# Side-chain changes in a nanobody modelled against a kinase inhibitor protein

The target was a protein described as a kinase inhibitor, possibly represented here by a single domain. The site consisted of Trp82, on a strand, and nearby loops that presented the hydrophobic pair Pro78 and Ile79, the stretch from Thr108 to Gly111, Cys47, His116, Cys119 to Pro121, and Arg169. All structures and effects on binding were computed, and none was measured.

Target sequence: MKKVIVLAAVIFVAANYISAKETGGGDMEITSPTFKHNEYIPAKYTCEGQDINPELVITGVPEGSKSLALIMDDPDAPIGVWVHWVVFDIPIVSRIAENSVPGKLGITNSGKKDYHGPCPPSGVHHYFFKIYALDAQLNLKEGITKGQLEKAMQGHIVAQAELLGLYKRK

Starting nanobody: QVQLVESGGGLVQPRGSLRLSCAASGFIFSIFYMSWYRQAPGKEREMVSTILFLDDSTNYSDSVKGRFTISRDNAKNTVYLHMNSLKPEDTAVYYCNAYTGSPFPWGQGTQVTVSS

Numbering ran sequentially along each chain rather than by an antibody scheme. Every change was made in the nanobody, and each mutant was compared with its parent, the best design up to that point.

## Contacts around target Arg169, Ile79 and Trp82

The first mutant had tyrosine in place of Phe104, a CDR3 residue whose backbone hydrogen-bonded to target Arg169. Relative to the parent, predicted binding deteriorated. No reliable pose emerged, so the effect of the added hydroxyl could not be traced.

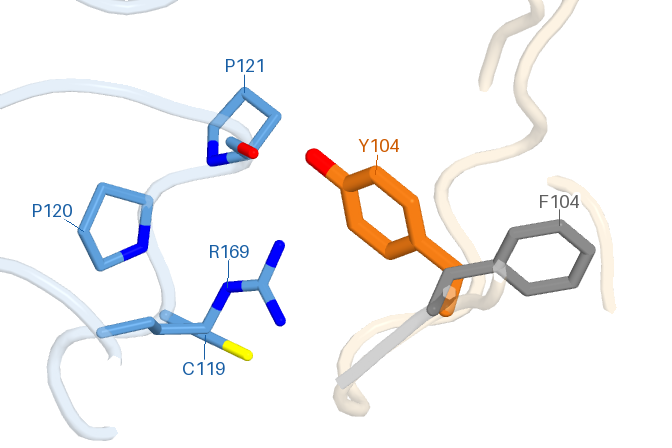
Tyrosine (orange) in place of Phe104 (gray), with target Cys119, Pro120, Pro121 and Arg169 in blue. These views use one predicted model apiece and draw its polar contacts as dashes; a bond that most other predictions lack is treated as absent in the text.

In CDR2, aspartate in place of Leu52 was combined with phenylalanine in place of Asn59. Both original residues lay against target Ile79, and Asn59 also hydrogen-bonded to the backbone of target Pro78. Modelled binding got worse, and the pose became uncertain. A charge beside a hydrophobic residue and the loss of a polar side chain were both plausible causes.

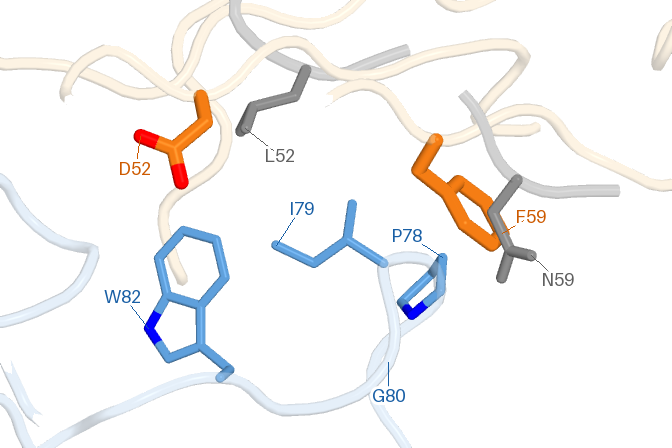
Aspartate at 52 and phenylalanine at 59, with target Pro78, Ile79, Gly80 and Trp82.

Next came tryptophan in place of Thr58, a CDR2 residue that only grazed target Ile79. This mutant was predicted to bind more tightly and became the parent. The indole made just as little contact, and nanobody Tyr99 lost its hydrogen bond to target His116, so the contacts did not explain the gain.

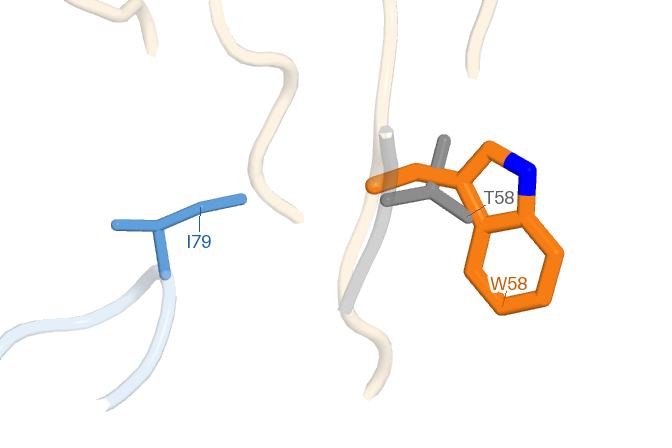
Tryptophan in place of Thr58, with target Ile79.

Tyrosine in place of Phe32 was paired with histidine in place of Asn59. Phe32, in CDR1, rested on target Trp82 and Ser110, while Asn59 held the target's Pro78 backbone and touched Ile79. Against the parent, computed binding deteriorated sharply. With no dependable pose, neither change could be singled out.

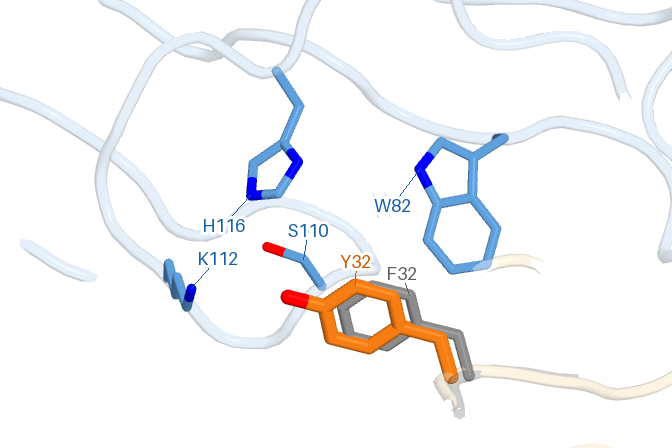
Tyrosine in place of Phe32, with target Trp82, Ser110, Lys112 and His116.

Another mutant put leucine in place of Phe32, the ring lying on target Trp82 and Ser110. Binding was predicted to get better, and the change was carried forward. Leucine kept both contacts, and the bond from nanobody Tyr99 to target His116 returned. A smaller hydrophobic side chain apparently sufficed and may have let Tyr99 settle differently.

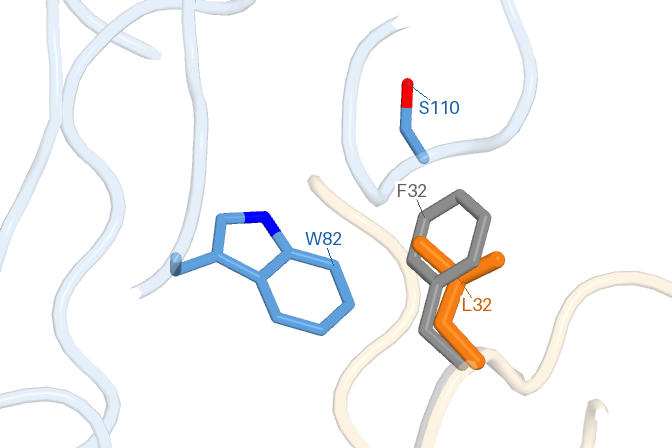
Leucine in place of Phe32, with target Trp82 and Ser110.

Tyrosine in place of Phe104 was then examined in this parent, where the phenylalanine scarcely reached target Arg169. The mutant was expected to bind far more loosely. Tyr104 found no stable partner, although nanobody Pro103 now met Arg169. The loop in this form seemed to offer the hydroxyl nothing to bond with.

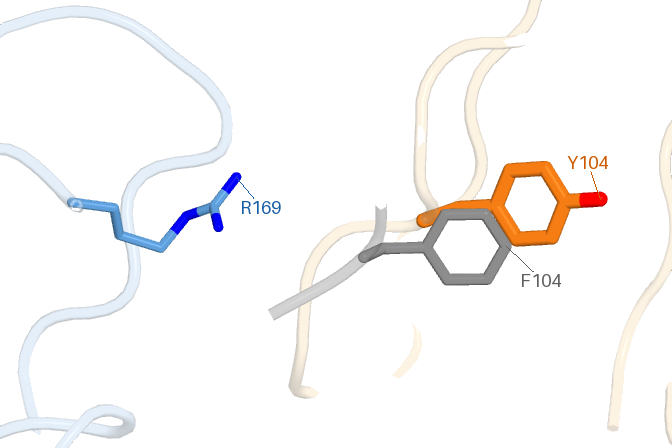
Tyrosine in place of Phe104, with target Arg169.

## The target's Pro78 loop and Cys119 segment

Serine in place of Asn59 shortened the side chain at the residue that bonded to the target's Pro78 backbone and leaned on Ile79. Compared with the parent, predicted binding declined. Serine preserved both interactions, so the contacts alone gave no explanation, though the longer amide may have fitted better.

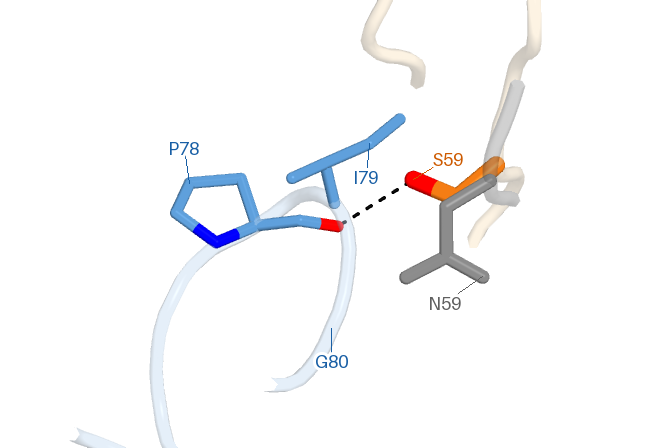
Serine in place of Asn59, with target Pro78, Ile79 and Gly80.

In CDR1, isoleucine in place of Tyr33 exchanged a ring that sat against target Pro78 and Trp82 for a branched aliphatic group. Modelled binding got much worse, and no convincing pose remained. Proline and tryptophan both pair well with flat aromatic faces, which suggested that hydrophobicity alone was not enough.

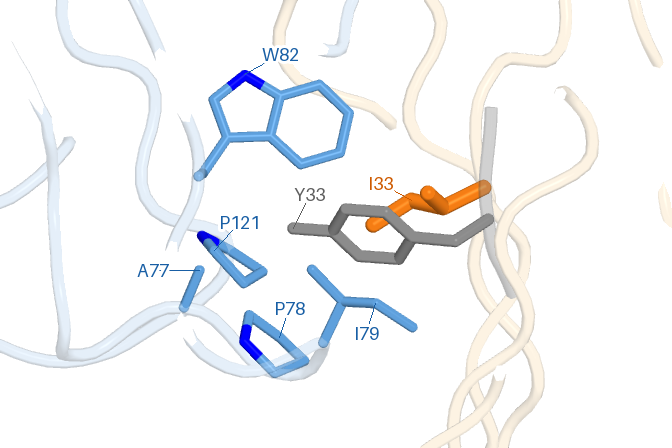
Isoleucine in place of Tyr33, with target Ala77, Pro78, Ile79, Trp82 and Pro121.

Serine in place of Tyr33 accompanied leucine in place of Ser102. The tyrosine covered target Pro78 and Trp82, whereas Ser102, in CDR3, brushed target Cys47 and Cys119. The mutant was predicted to bind far more loosely and had no reliable pose. This was consistent with a need for the ring at 33, but the leucine could also have contributed.

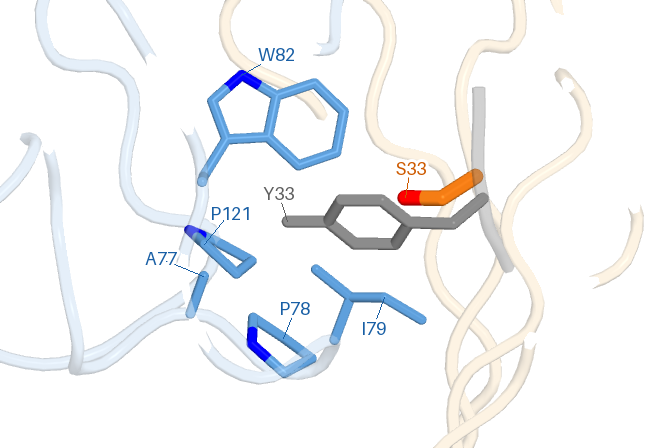
Serine in place of Tyr33, with target Ala77, Pro78, Ile79, Trp82 and Pro121.

Lysine in place of Ser102 lengthened a residue in marginal contact with target Cys47 and Cys119. Relative to the parent, computed binding improved, and the lysine was kept. It lay against Cys119, probably through its methylene groups, and its CDR3 neighbours adjusted. Tyr99 moved its hydrogen bond from target His116 to the Cys119 backbone, the Gly101 backbone bonded to His116, and Pro103 left target Cys47 for Pro121. The benefit may have come from this reseating of the loop.

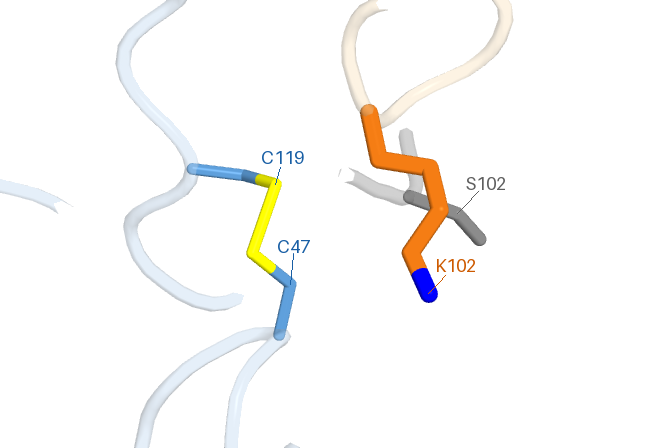
Lysine in place of Ser102, with target Cys47 and Cys119.

Aspartate in place of Ser57 was introduced with lysine in place of Gly101. Ser57, in CDR2, hardly touched target Ile79, while the Gly101 backbone bonded to target His116. Predicted binding got much worse, with no trustworthy pose. Lysine may have crowded a close backbone approach, but its effect could not be separated from that of the aspartate.

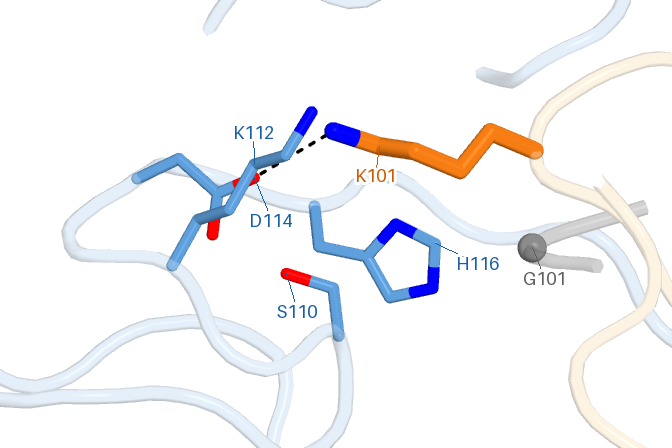
Lysine in place of Gly101, with target Ser110, Lys112, Asp114 and His116.

Leucine in place of Asn59 put a similarly sized nonpolar group at the contact with target Ile79 and the Pro78 backbone. The mutant was expected to bind far more loosely. Leucine still touched Ile79 but made no hydrogen bond, probably leaving the Pro78 carbonyl without a partner. On the nanobody, Tyr33 gained contact with Ile79, Thr50 lost it, and Tyr99 drew away from target His116.

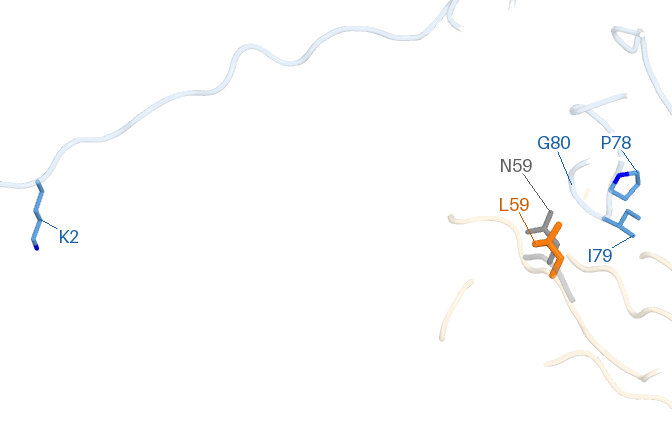
Leucine in place of Asn59, with target Lys2, Pro78, Ile79 and Gly80.

## CDR3 and CDR2 contacts from target His116 to Pro78

Aspartate in place of Tyr99 altered a CDR3 residue that spanned target Trp82, His116, Cys119 and Pro121 and bonded to the Cys119 backbone. Against the parent, modelled binding deteriorated greatly. Aspartate only skimmed Cys119, and although nanobody Pro103 reached that residue, Gly101 lost its bond to His116 and framework Tyr37 left target Ser122. A short, charged group presumably could not fill this largely nonpolar space.

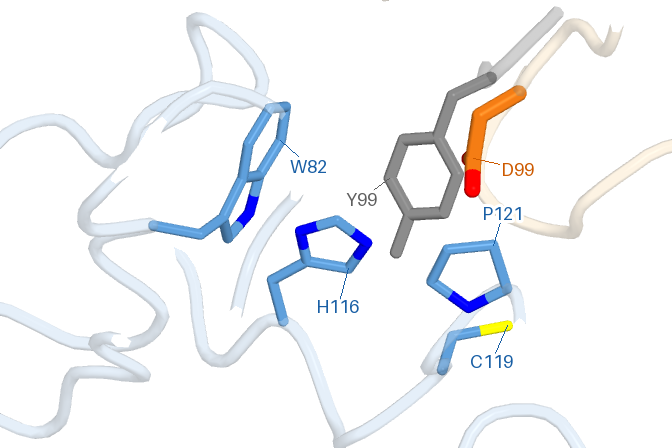
Aspartate in place of Tyr99, with target Trp82, His116, Cys119 and Pro121.

Phenylalanine in place of Tyr99 kept the ring at that same spot and omitted the hydroxyl. Binding was predicted to get worse. The ring still met target Trp82, His116 and Pro121, but the hydrogen bond and contact with Cys119 disappeared. Since aspartate had cost more, both ring and hydroxyl appeared to contribute.

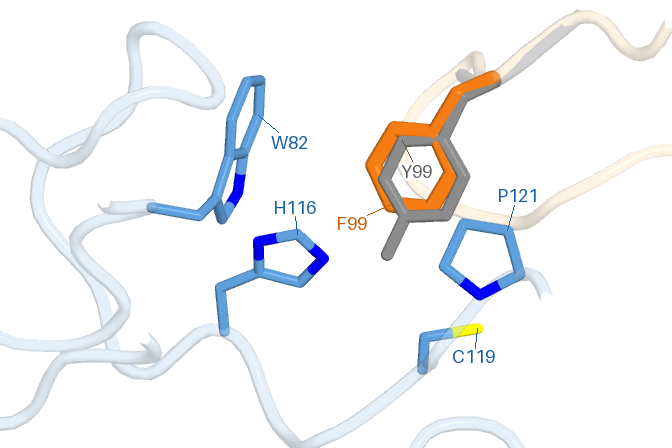
Phenylalanine in place of Tyr99, with target Trp82, His116, Cys119 and Pro121.

Aspartate in place of Pro103 was combined with tyrosine in place of Phe104. The proline rested on target Pro121 and Arg169, and the phenylalanine had no lasting contact. This mutant was predicted to bind more tightly and became the parent.

The pose shifted. Asp103 made no persistent contact, but Tyr104 bonded to the target's Cys119 backbone and lay along Cys119, Pro120, Pro121 and Arg169. Nanobody Tyr99 gave up that backbone bond and target Pro121, bonding to His116 again. Nanobody Leu54 reached target Asn109 and Gly111, while Tyr37 left target Ser122. Removing the rigid proline may have let Tyr104 turn toward the target. However, the earlier Tyr104 mutants also lacked Lys102, so the gain could not be assigned to one change.

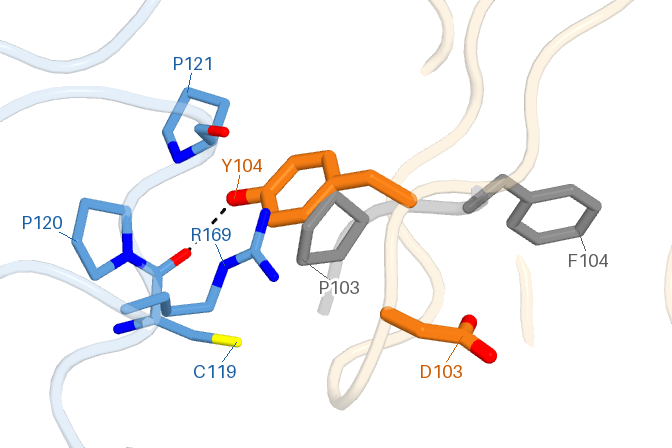
Aspartate at 103 and tyrosine at 104, with target Cys119, Pro120, Pro121 and Arg169.

Isoleucine in place of Asn59 brought a branched side chain to the residue still touching target Ile79 and bonded to the Pro78 backbone. Relative to the parent, computed binding deteriorated steeply. Only the Ile79 contact survived, and nanobody Leu54 slipped off target Asn109. As with leucine, nonpolar contact seemed a poor substitute for the hydrogen bond.

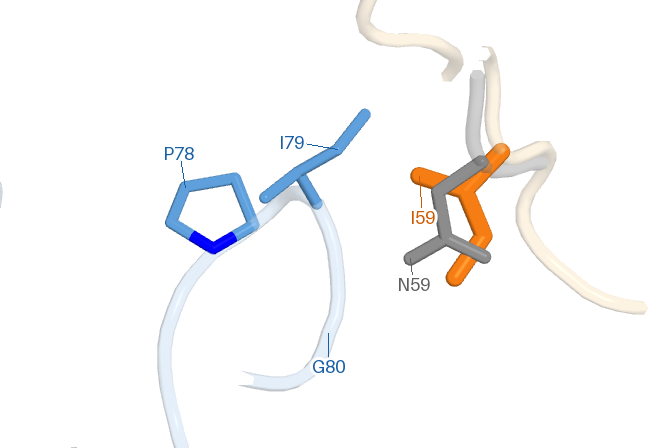
Isoleucine in place of Asn59, with target Pro78, Ile79 and Gly80.

Alanine in place of Gly101 added a methyl group where CDR3 passed lightly over target Cys47, His116 and Cys119. Predicted binding got much worse. Those faint contacts persisted, while nanobody Tyr99 switched its bond from His116 to the Cys119 backbone. The contacts did not account for so large a loss, but the loop may have needed a conformation that favored glycine.

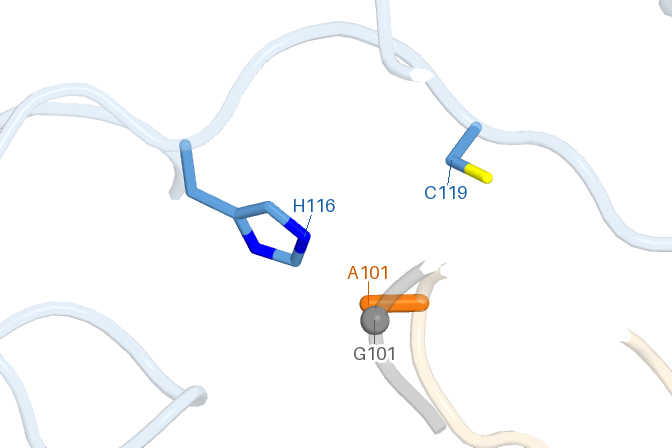
Alanine in place of Gly101, with target His116 and Cys119.

## The interface as a whole

The best design carried Leu32, Trp58, Lys102, Asp103 and Tyr104. It was predicted to bind far better than the starting nanobody, with a confidently modelled interface.

Final nanobody: QVQLVESGGGLVQPRGSLRLSCAASGFIFSILYMSWYRQAPGKEREMVSTILFLDDSWNYSDSVKGRFTISRDNAKNTVYLHMNSLKPEDTAVYYCNAYTGKDYPWGQGTQVTVSS

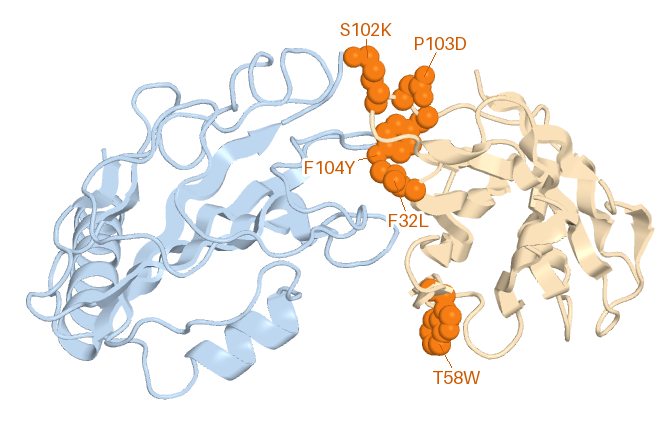
The final complex, with the target pale blue, the nanobody pale orange and the changed side chains as orange spheres.

The predictions favored a hydrophobic cover for target Pro78, Ile79 and Trp82, supplied by the nanobody's aromatic Tyr33 and smaller Leu32, with Met47, Thr50 and Leu52 alongside and Leu54 at target Asn109 and Gly111. They also favored three well-placed hydrogen bonds: Asn59 to the target's Pro78 backbone, Tyr99 to target His116, and Tyr104 to the target's Cys119 backbone. Tyrosine suited 99 and 104 by combining a broad ring with a hydroxyl, although at 104 it helped only in the company of Lys102 and Asp103. Trp58 was preferred for reasons the contacts left unclear.

The changes to avoid, on these predictions, were loss of the ring at 33, loss of the ring or hydroxyl at 99, any of the tested replacements for Asn59, especially nonpolar ones, and even a small side chain at Gly101.